# Shaping a minibinder against a phage tail protein

Target, a Bacillota phage tail protein or one domain of it: MNGIIKGNKHSYRDFNITIAKRDIGIPKKNKITEKIPFSNITYDFSTLYGEQTYNERALSYTFNIIGKSKSDMNIKKANVLAWLMDGGKEEFYDDTIPGVYFLAEVVEASWKENLHDGQLTVKLEAYPFKISSYYEGDISWDELIFELDVLQETKFDINGYKNINLYNNGVNRIIPQIICDSVMEITINNSTYKLNIGENKDNRIYLNKGPNSIMVNGNGNIEFRFRKELL

Starting binder, 87 residues: SERKRILREFKKEVEALLKELKEVAAKNGFEPQSIILLLQPDGEVSYQPANGEPSEEQRRAFEEFIKSFAERMKKVLRKYKRKLDAL

Predicted complex (target, then binder):
């Protein structure tokens, strides 16, 4: 199938439209620089307050809309527009890009009409990174992509303390959701944090790209839920 | 599909090796800290003493096993990557 999915509806399956053109942008880095007067030297402050950030990703899709009559075409057009223009940023899937989604919103649409058909072009603004459709440690073996996936345990049984490693095979740091069945402490990135029973999500607790060493103190079960992010 | 069949075979071989790792670790007084399989090129296994310090004999036995385990897992990963690439 060659289409897109938004809000649990598929462009071909649910609207019988096809993609004439697909443009998936690559996000640009936010470069923060300062030129030194009377010098060829430029300072780069892009990571002064943390890691490099990126501008929103631009997406564009042109759909063919064909009707049995001009009236039927206009009804299809109206239904497709109502579907695509609804809501804000949400999960947006492309059948040609499996295993990930964009967090995207349609921000502009244009129409070009012929006799009994037309082309609807939509432009989307998306979160810069593609987001894995699966939580790490939870991917189905039947759906492994050898080039992209990492097999790792993300659920641990703690008896006093345990040193663990989690691997972030994406390009962006991730704030994991941490689920505990007892009060625990973790030490990561040279800081120690208390975790409460249940779900914990704290933007100070993040996984850098690559291996992350974590010390866990407590007694019980702990789960780290995170999705890798890709360019 | 053939891809799904190959991946189920891959799963069986990986799970058998991981089971053996956990059994040998426990027998020698260790527990795995983390098992991370980068499907290209290599994975990592880290481990720590489970309950107090293992004997020198247990430590040597486990370290020797880990070297063999690493090579065996690498062969499994290469085998199944080749099978999937041939589809």
């Amino acid at each position: 199938m060659n289409g897109i999915i938004k809000g649990n509806k598929h462009s071909y399956r649910d609207f019988n439209i096809t993609i004439a053109k697909r443009d998936i942008g690559i996000p640009k880095k936010n470069k923060i620089t300062e030129k030194i007067p009377f010098s060829n030297i430029t300072y780069d402050f892009s990571t002064l307050y943390g890691e490099q950030t990126y501008n929103e990703r631009a997406l564009s899709y042109t759909f063919n809309i064909i009707g049995k009559s001009k009236s039927d075409m206009n009804i299809k057009k109206a239904n497709v527009l109502a579907w695509l223009m609804d809501g804000g940023k949400e999960e947006f899937y492309d059948d040609t890009i499996p295993g990930v989604y964009f967090l995207a919103e349609v921000v502009e649409a244009s129409w070009k009409e012929n006799l009994h058909d037309g082309q609807l072009t939509v432009k989307l603004e998306a979160y810069p990174f593609k987001i894995s459709s699966y939580y790490e440690g939870d991917i189905s073996w039947d759906e492994l992509i050898f080039e992209l996936d990492v097999l790792q345990e993300t659920k641990f049984d703690i008896n006093g303390y345990k040193n663990i490693n989690l691997y972030n095979n994406g390009v962006n740091r991730i704030i994991p959701q941490i689920i505990c069945d007892s009060v625990m402490e973790i030490t990561i990135n040279n800081s120690t944090y208390k975790l409460n029973i249940g779900e914990n999500k704290d933007n100070r607790i993040y996984l850098n790209k690559g291996p992350n060493s974590i010390m866990v103190n407590g007694n019980g079960n702990i789960e780290f839920r995170f999705r890798k992010e890709l360019l | 599909s053939e891809r799904k069949r190959i991946l189920r075979e891959f799963k069986k071989e990986v799970e058998a090796l991981l089971k053996e790792l956990k059994e040998v670790a426990a027998k020698n007084g260790f527990e795995p800290q983390s098992i991370i399989l980068l499907l290209q090129p290599d994975g990592e296994v880290s481990y720590q003493p489970a309950n107090g310090e293992p004997s020198e004999e247990q430590r040597r036995a486990f370290e020797e096993f880990i070297k063999s385990f690493a090579e065996r897992m690498k062969k499994v990963l290469r085998k199944y990557k080749r099978k999937l690439d041939a589809l």

The site runs from target W141 to N169, a long loop followed by a stretch of strands. The binder meets it with two helices and two strands. Below, residues numbered above 87 belong to the target, and all others to the binder. Each mutant is made from, and compared with, the best design so far, called the current lead. Every structure and binding change here is a computer prediction, and none is a laboratory measurement.

## The first strand and nearby helices

Binder L38, in the loop after the first strand, rests against target V150 and Y167, while L77 in the second helix grazes F146. Should L38V+L77I be considered a gain-of-binding mutant? No, predicted binding is neutral, and the starting design remains the current lead. V38 keeps the same partners and I77 settles against F146, but Q48 loses a hydrogen bond to the N163 backbone. These similar nonpolar side chains seem to do much the same job.

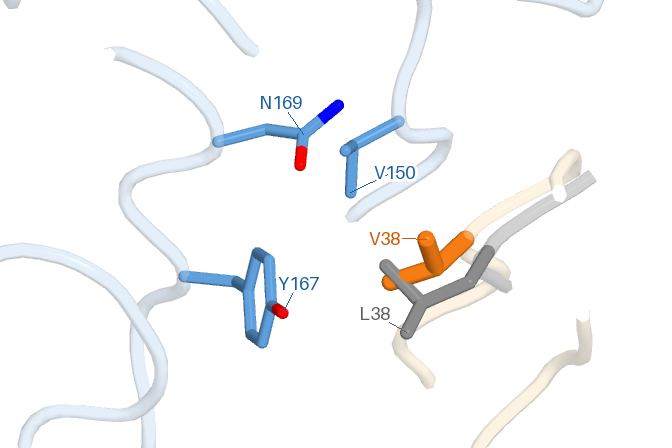
L38V near target V150, Y167 and N169, with the old side chain gray, the new one orange and target residues blue. Throughout, dashed lines are the polar contacts of just the one model drawn; the discussion ignores those that don't recur across predictions.

R8, in the first helix, only brushes target D142. What is the predicted binding outcome of R8A? No meaningful shift, so it is set aside. A8 makes no lasting contact, and the Q48 hydrogen bond again disappears. Despite its opposite charge, the arginine probably gains little from D142.

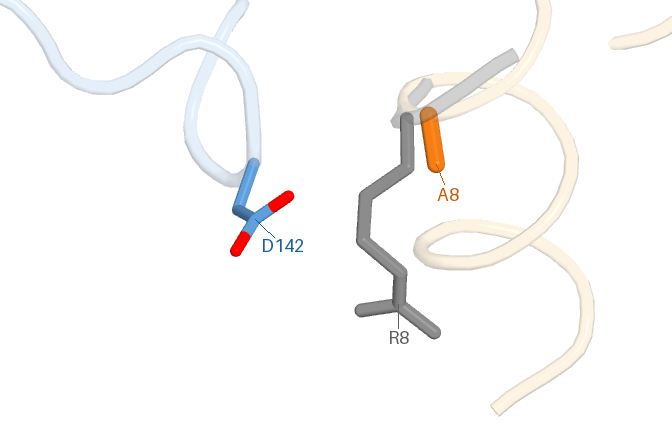
R8A beside target D142.

I36, in the first strand, lies against target N165 and Y167. After I36G, is the binder expected to attach better? No, about as before, and I36 stays. Glycine only skims V150, L151 and Q152, and L7 leaves L144. Meanwhile E31 forms a salt bridge with K162, and D85 is no longer close to the like-charged E147, which may offset the lost packing.

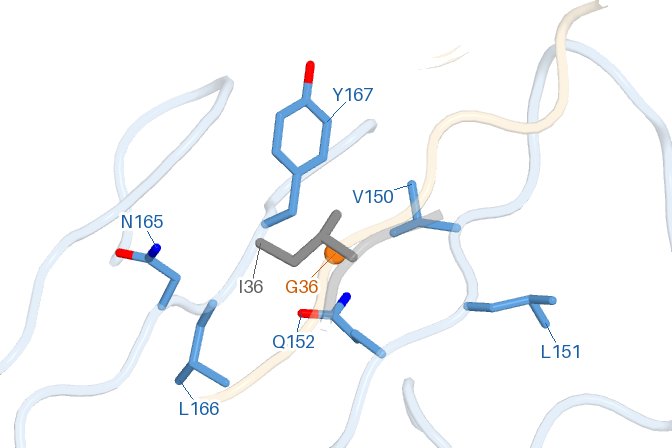
I36G with target V150, L151, Q152, N165, L166 and Y167.

S34 touches target N165 and hydrogen-bonds to its backbone, while L39 nestles among L144, F146, D149 and L151. Is the S34P+L39K mutant predicted to bind worse? Yes, far worse, and it is dropped. Its placement on the target is too uncertain to read contacts from. Proline removes a backbone hydrogen-bond donor and lysine brings charge to a largely nonpolar patch, so either could be responsible.

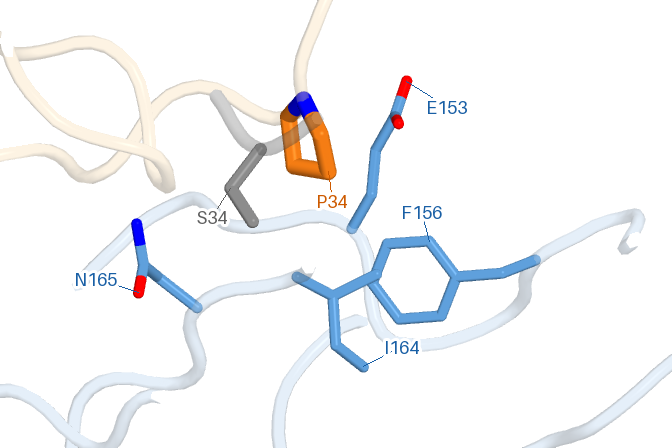
S34P, with the mutant overlaid on the earlier design's pose, near target E153, F156, I164 and N165.

I36S gives the isoleucine against N165 and Y167 a small polar replacement. Would this mutant outcompete the current lead? Plausibly not; they look evenly matched in the prediction, and the lead stands. S36 meets Q152, S34 trades its packing on N165 for F156 and I164, and I35 pairs its backbone with E153. As with glycine, the strand appears to compensate by finding other contacts.

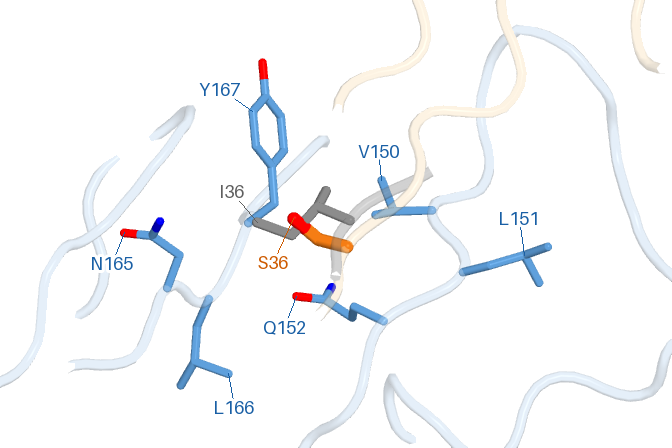
I36S among target V150, L151, Q152, N165, L166 and Y167.

K4, early in the first helix, leans on target D142. Would K4Y be preferred over the current lead for engaging the target? No; neither is predicted to bind better, so K4 remains. Tyrosine leans on D142 too, and I36 picks up L166. A positive charge here seems dispensable.

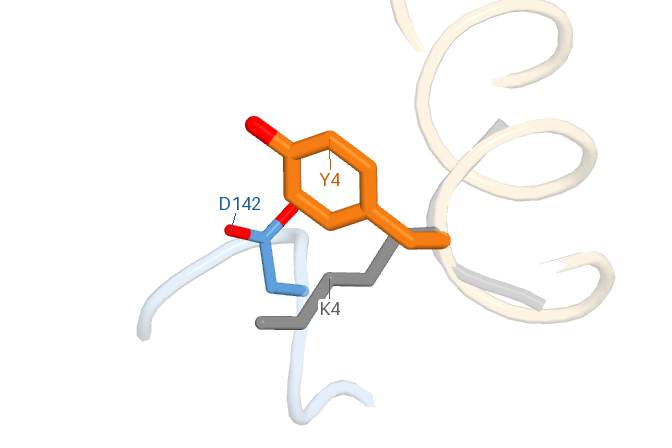
K4Y next to target D142.

## The strands and their connecting loop

Q48, in the second strand, touches target K162 and hydrogen-bonds to the N163 backbone. Does Q48I count as a gain-of-binding substitution? Yes, it gains predicted binding and becomes the current lead. I48 gives up those contacts to lie against N165. Elsewhere, I36 reaches L166, K81 meets E147, L39 forms a backbone hydrogen bond with E147, and D85 no longer crowds that acidic residue, although L7 leaves L144. Isoleucine suits strands, and the benefit may come from this wider resettling.

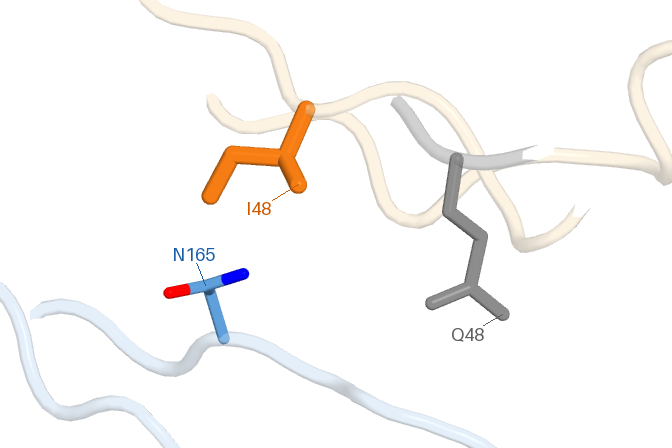
Q48I at target N165, with the earlier binder overlaid on the mutant's pose.

I35 has only glancing contact with target L151, Q152 and E153, whereas L39 sits among L144, F146, D149 and L151 and bonds to the E147 backbone. What outcome is predicted for I35R+L39Q? A reduction in binding, so the pair is discarded. The binder shifts: R35 lies on V150 and Y167, while Q39 touches E147 and pairs its backbone with F146. S34 and I36 lose their hold on N165. Replacing nonpolar side chains with polar ones may be the cost, but the two effects cannot be separated.

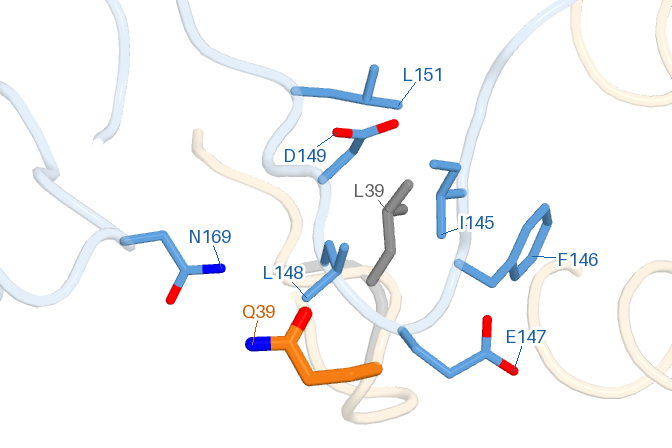
L39Q with target I145, F146, E147, L148, D149, L151 and N169.

L39P changes that same leucine alone, with its contacts to L144, F146, D149, L151 and the E147 backbone. Does the modelled binder now attach better? Yes, it attaches better, and this mutant takes over as the current lead. P39 rests on E147 and L148, and L38 now fills the patch that L39 held. Q33 inherits the hydrogen bond to the N165 backbone from S34 and touches F156, E31 bridges to K162, and I36 leaves N165 and L166. The strand appears to have slid along by one residue, perhaps because proline's rigid ring favors that alignment.

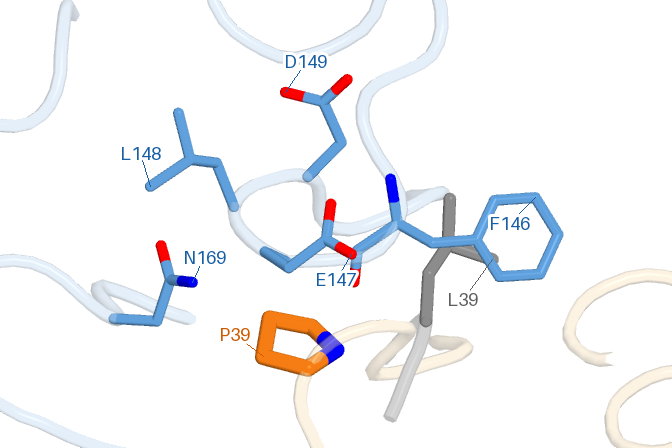
L39P near target F146, E147, L148, D149 and N169, with the earlier binder overlaid on the mutant's pose.

In this arrangement, S34 only grazes target L151 and Q152. Is S34P on its own expected to bind worse? No, better, and it joins the current lead. P34 grazes the same residues, so contacts do not explain the gain; proline may steady the backbone. The earlier mutant containing S34P also carried L39K, and was made when S34 still bonded to N165. Either difference could account for the contrast.

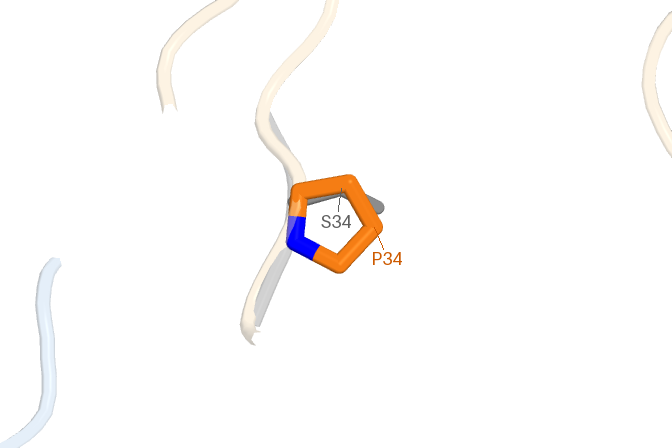
S34P, with no target residue near enough to be drawn.

L38 now sits among target L144, F146, D149 and L151 and pairs its backbone with D149, while P39 touches E147 and L148. Would L38P+P39R outcompete the current lead? No, it would be expected to lose, and it is not kept. P38 retains only F146 and L151, and the D149 hydrogen bond is gone, plausibly because proline has no backbone NH. R39 touches E147 and bonds to the F146 backbone but misses L148. Either substitution could contribute.

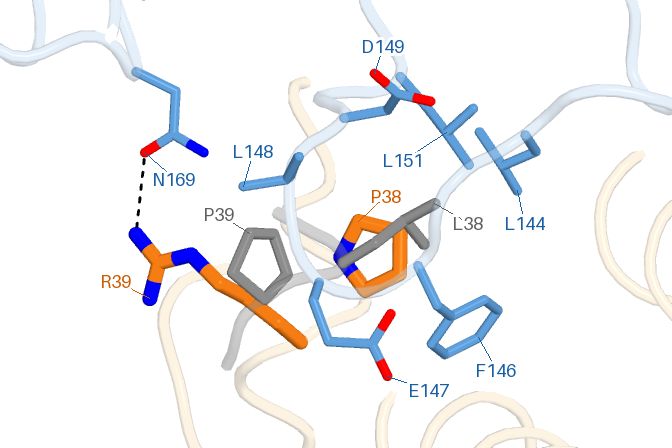
L38P+P39R with target L144, F146, E147, L148, D149, L151 and N169.

V14, in the first helix, rests on target W141, and L38 holds its patch and its D149 backbone bond. Would V14I+L38F be preferred for engaging the target? No, the current lead is predicted to bind better and stays. I14 still meets W141. F38 keeps the patch and adds V150, but the D149 hydrogen bond goes and P39 leaves L148. The larger ring may displace the loop, though V14I could share the blame.

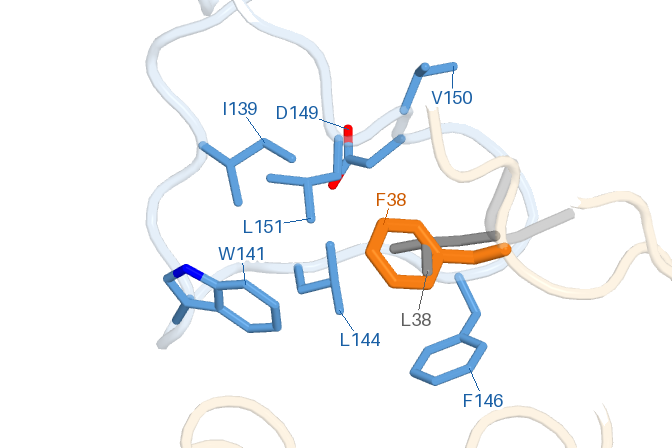
L38F among target I139, W141, L144, F146, D149, V150 and L151.

L38M alters only the leucine against L144, F146, D149 and L151. Is this a gain-of-binding mutant? No, it loses predicted binding, so L38 stays. Methionine touches the same residues and R3 gains a hydrogen bond to the D142 backbone, yet the backbone pairing with D149 is lost. Every replacement of L38 in this alignment loses that bond, suggesting that leucine's shape helps seat the loop.

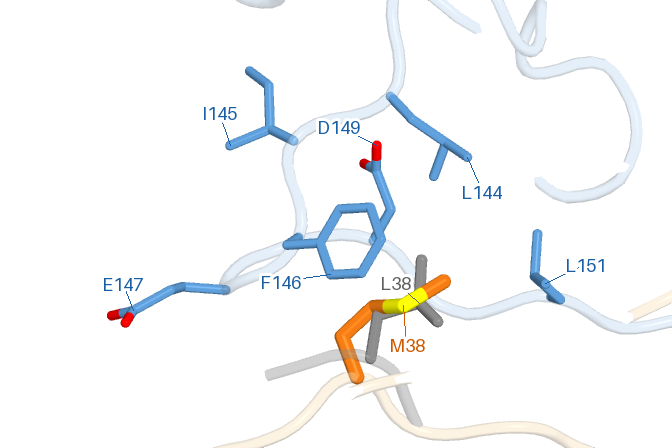
L38M beside target L144, I145, F146, E147, D149 and L151.

## Around the target's K162 and W141

E31, in the first strand, forms a salt bridge with target K162. What does the prediction give for E31K? A reduction in binding, and E31 is retained. K31 finds no stable partner. Reversing the charge removes an attraction and may add repulsion from K162, which probably explains the loss.

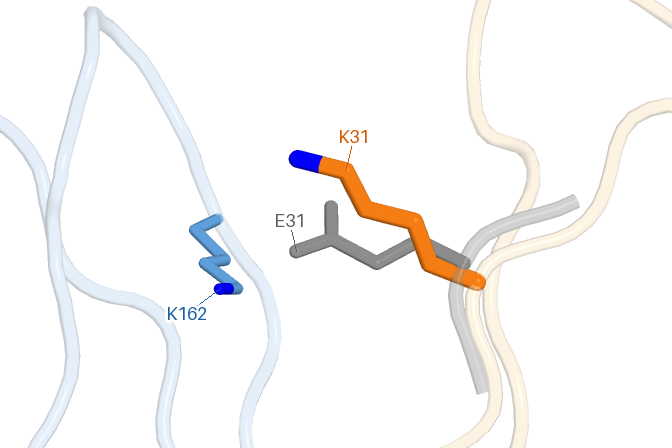
E31K and target K162.

F10, in the first helix, lies against target W141, L144 and F146, while I36 now touches L151 and pairs with its backbone. After F10Y+I36V, is the binder predicted to attach better? No, far less well, and the mutant is abandoned. No reliable binding geometry emerges. Tyrosine may push a hydroxyl into a nonpolar cluster, and valine may cover L151 less fully. Neither is tested alone, and the earlier tolerance at position 36 belongs to a different strand alignment.

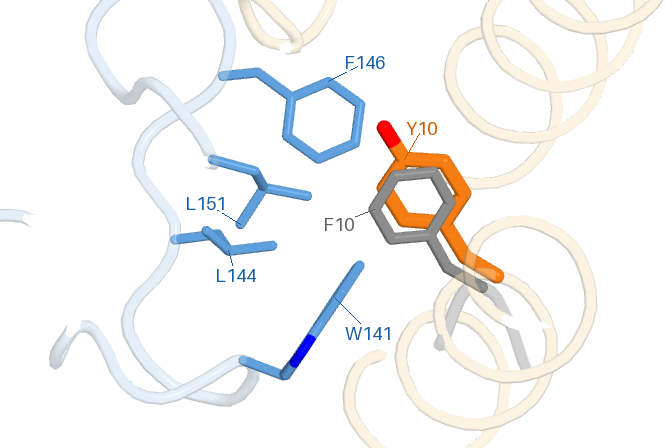
F10Y near target W141, L144, F146 and L151.

I48 rests on target N165, and I66 in the second helix has no consistent target contact. Is I48Q+I66L expected to bind worse? No, better, and both substitutions enter the current lead. The restored Q48 hydrogen-bonds to the N163 backbone, S46 bonds to N165, and K4 touches D142. L66 stays clear of the target. Glutamine may suit the shifted strand better than it suited the original arrangement, or L66 may help through the binder's own fold.

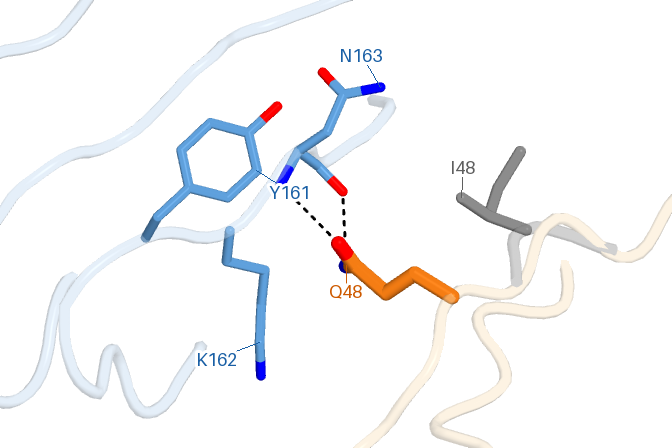
I48Q near target Y161, K162 and N163, with the earlier binder overlaid on the mutant's pose.

Neither E15 in the first helix nor G43 in the second strand keeps contact with the target. Would E15K+G43V outcompete the current lead? Yes, in the prediction it plausibly would, and both substitutions are carried forward. K15 just brushes W141 and V43 remains off the target, so contacts explain little. Valine might firm up the strand, and lysine might complement the acidic target loop, but neither is isolated.

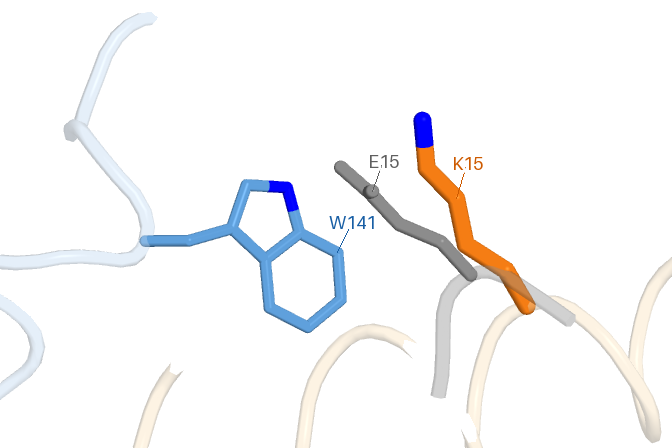
E15K beside target W141.

## The whole interface

The best design overall carries E15K+S34P+L39P+G43V+I66L. It is predicted to bind far better than the start, with a confidently modelled interface.

Final binder: SERKRILREFKKEVKALLKELKEVAAKNGFEPQPIILLPQPDVEVSYQPANGEPSEEQRRAFEEFLKSFAERMKKVLRKYKRKLDAL

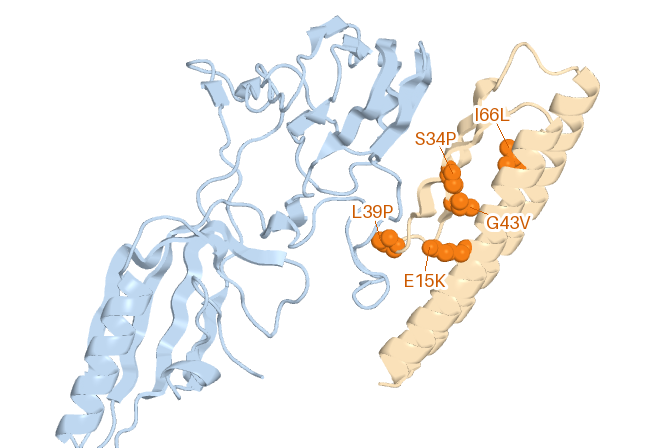
The final complex, with the target pale blue, the binder pale orange and side chains that differ from the start as orange spheres.

The predictions favor nonpolar cover for target W141, L144, F146 and L151. Binder F10 and L38 sit at its center, with K11 and V14 on W141 and Y80, K81 and L84 around F146. They also favor backbone pairing of I36 with L151 and L38 with D149, with prolines at 34 and 39 in this alignment. Next to these, nonpolar I35 and L37 cover Y167.

Along the target's strands, the favored partners are polar: acidic E31 for K162, Q33 and S46 for N165, and Q48 for the N163 backbone, although isoleucine at 48 helps in an earlier setting. Positions 4 and 8 look tolerant in the starting design.

The predictions argue against lysine at 31 and against replacing L38 once it faces the nonpolar patch, even with methionine. Long polar side chains at 39 and the F10Y+I36V pair also warrant caution, though that evidence comes only from combined substitutions.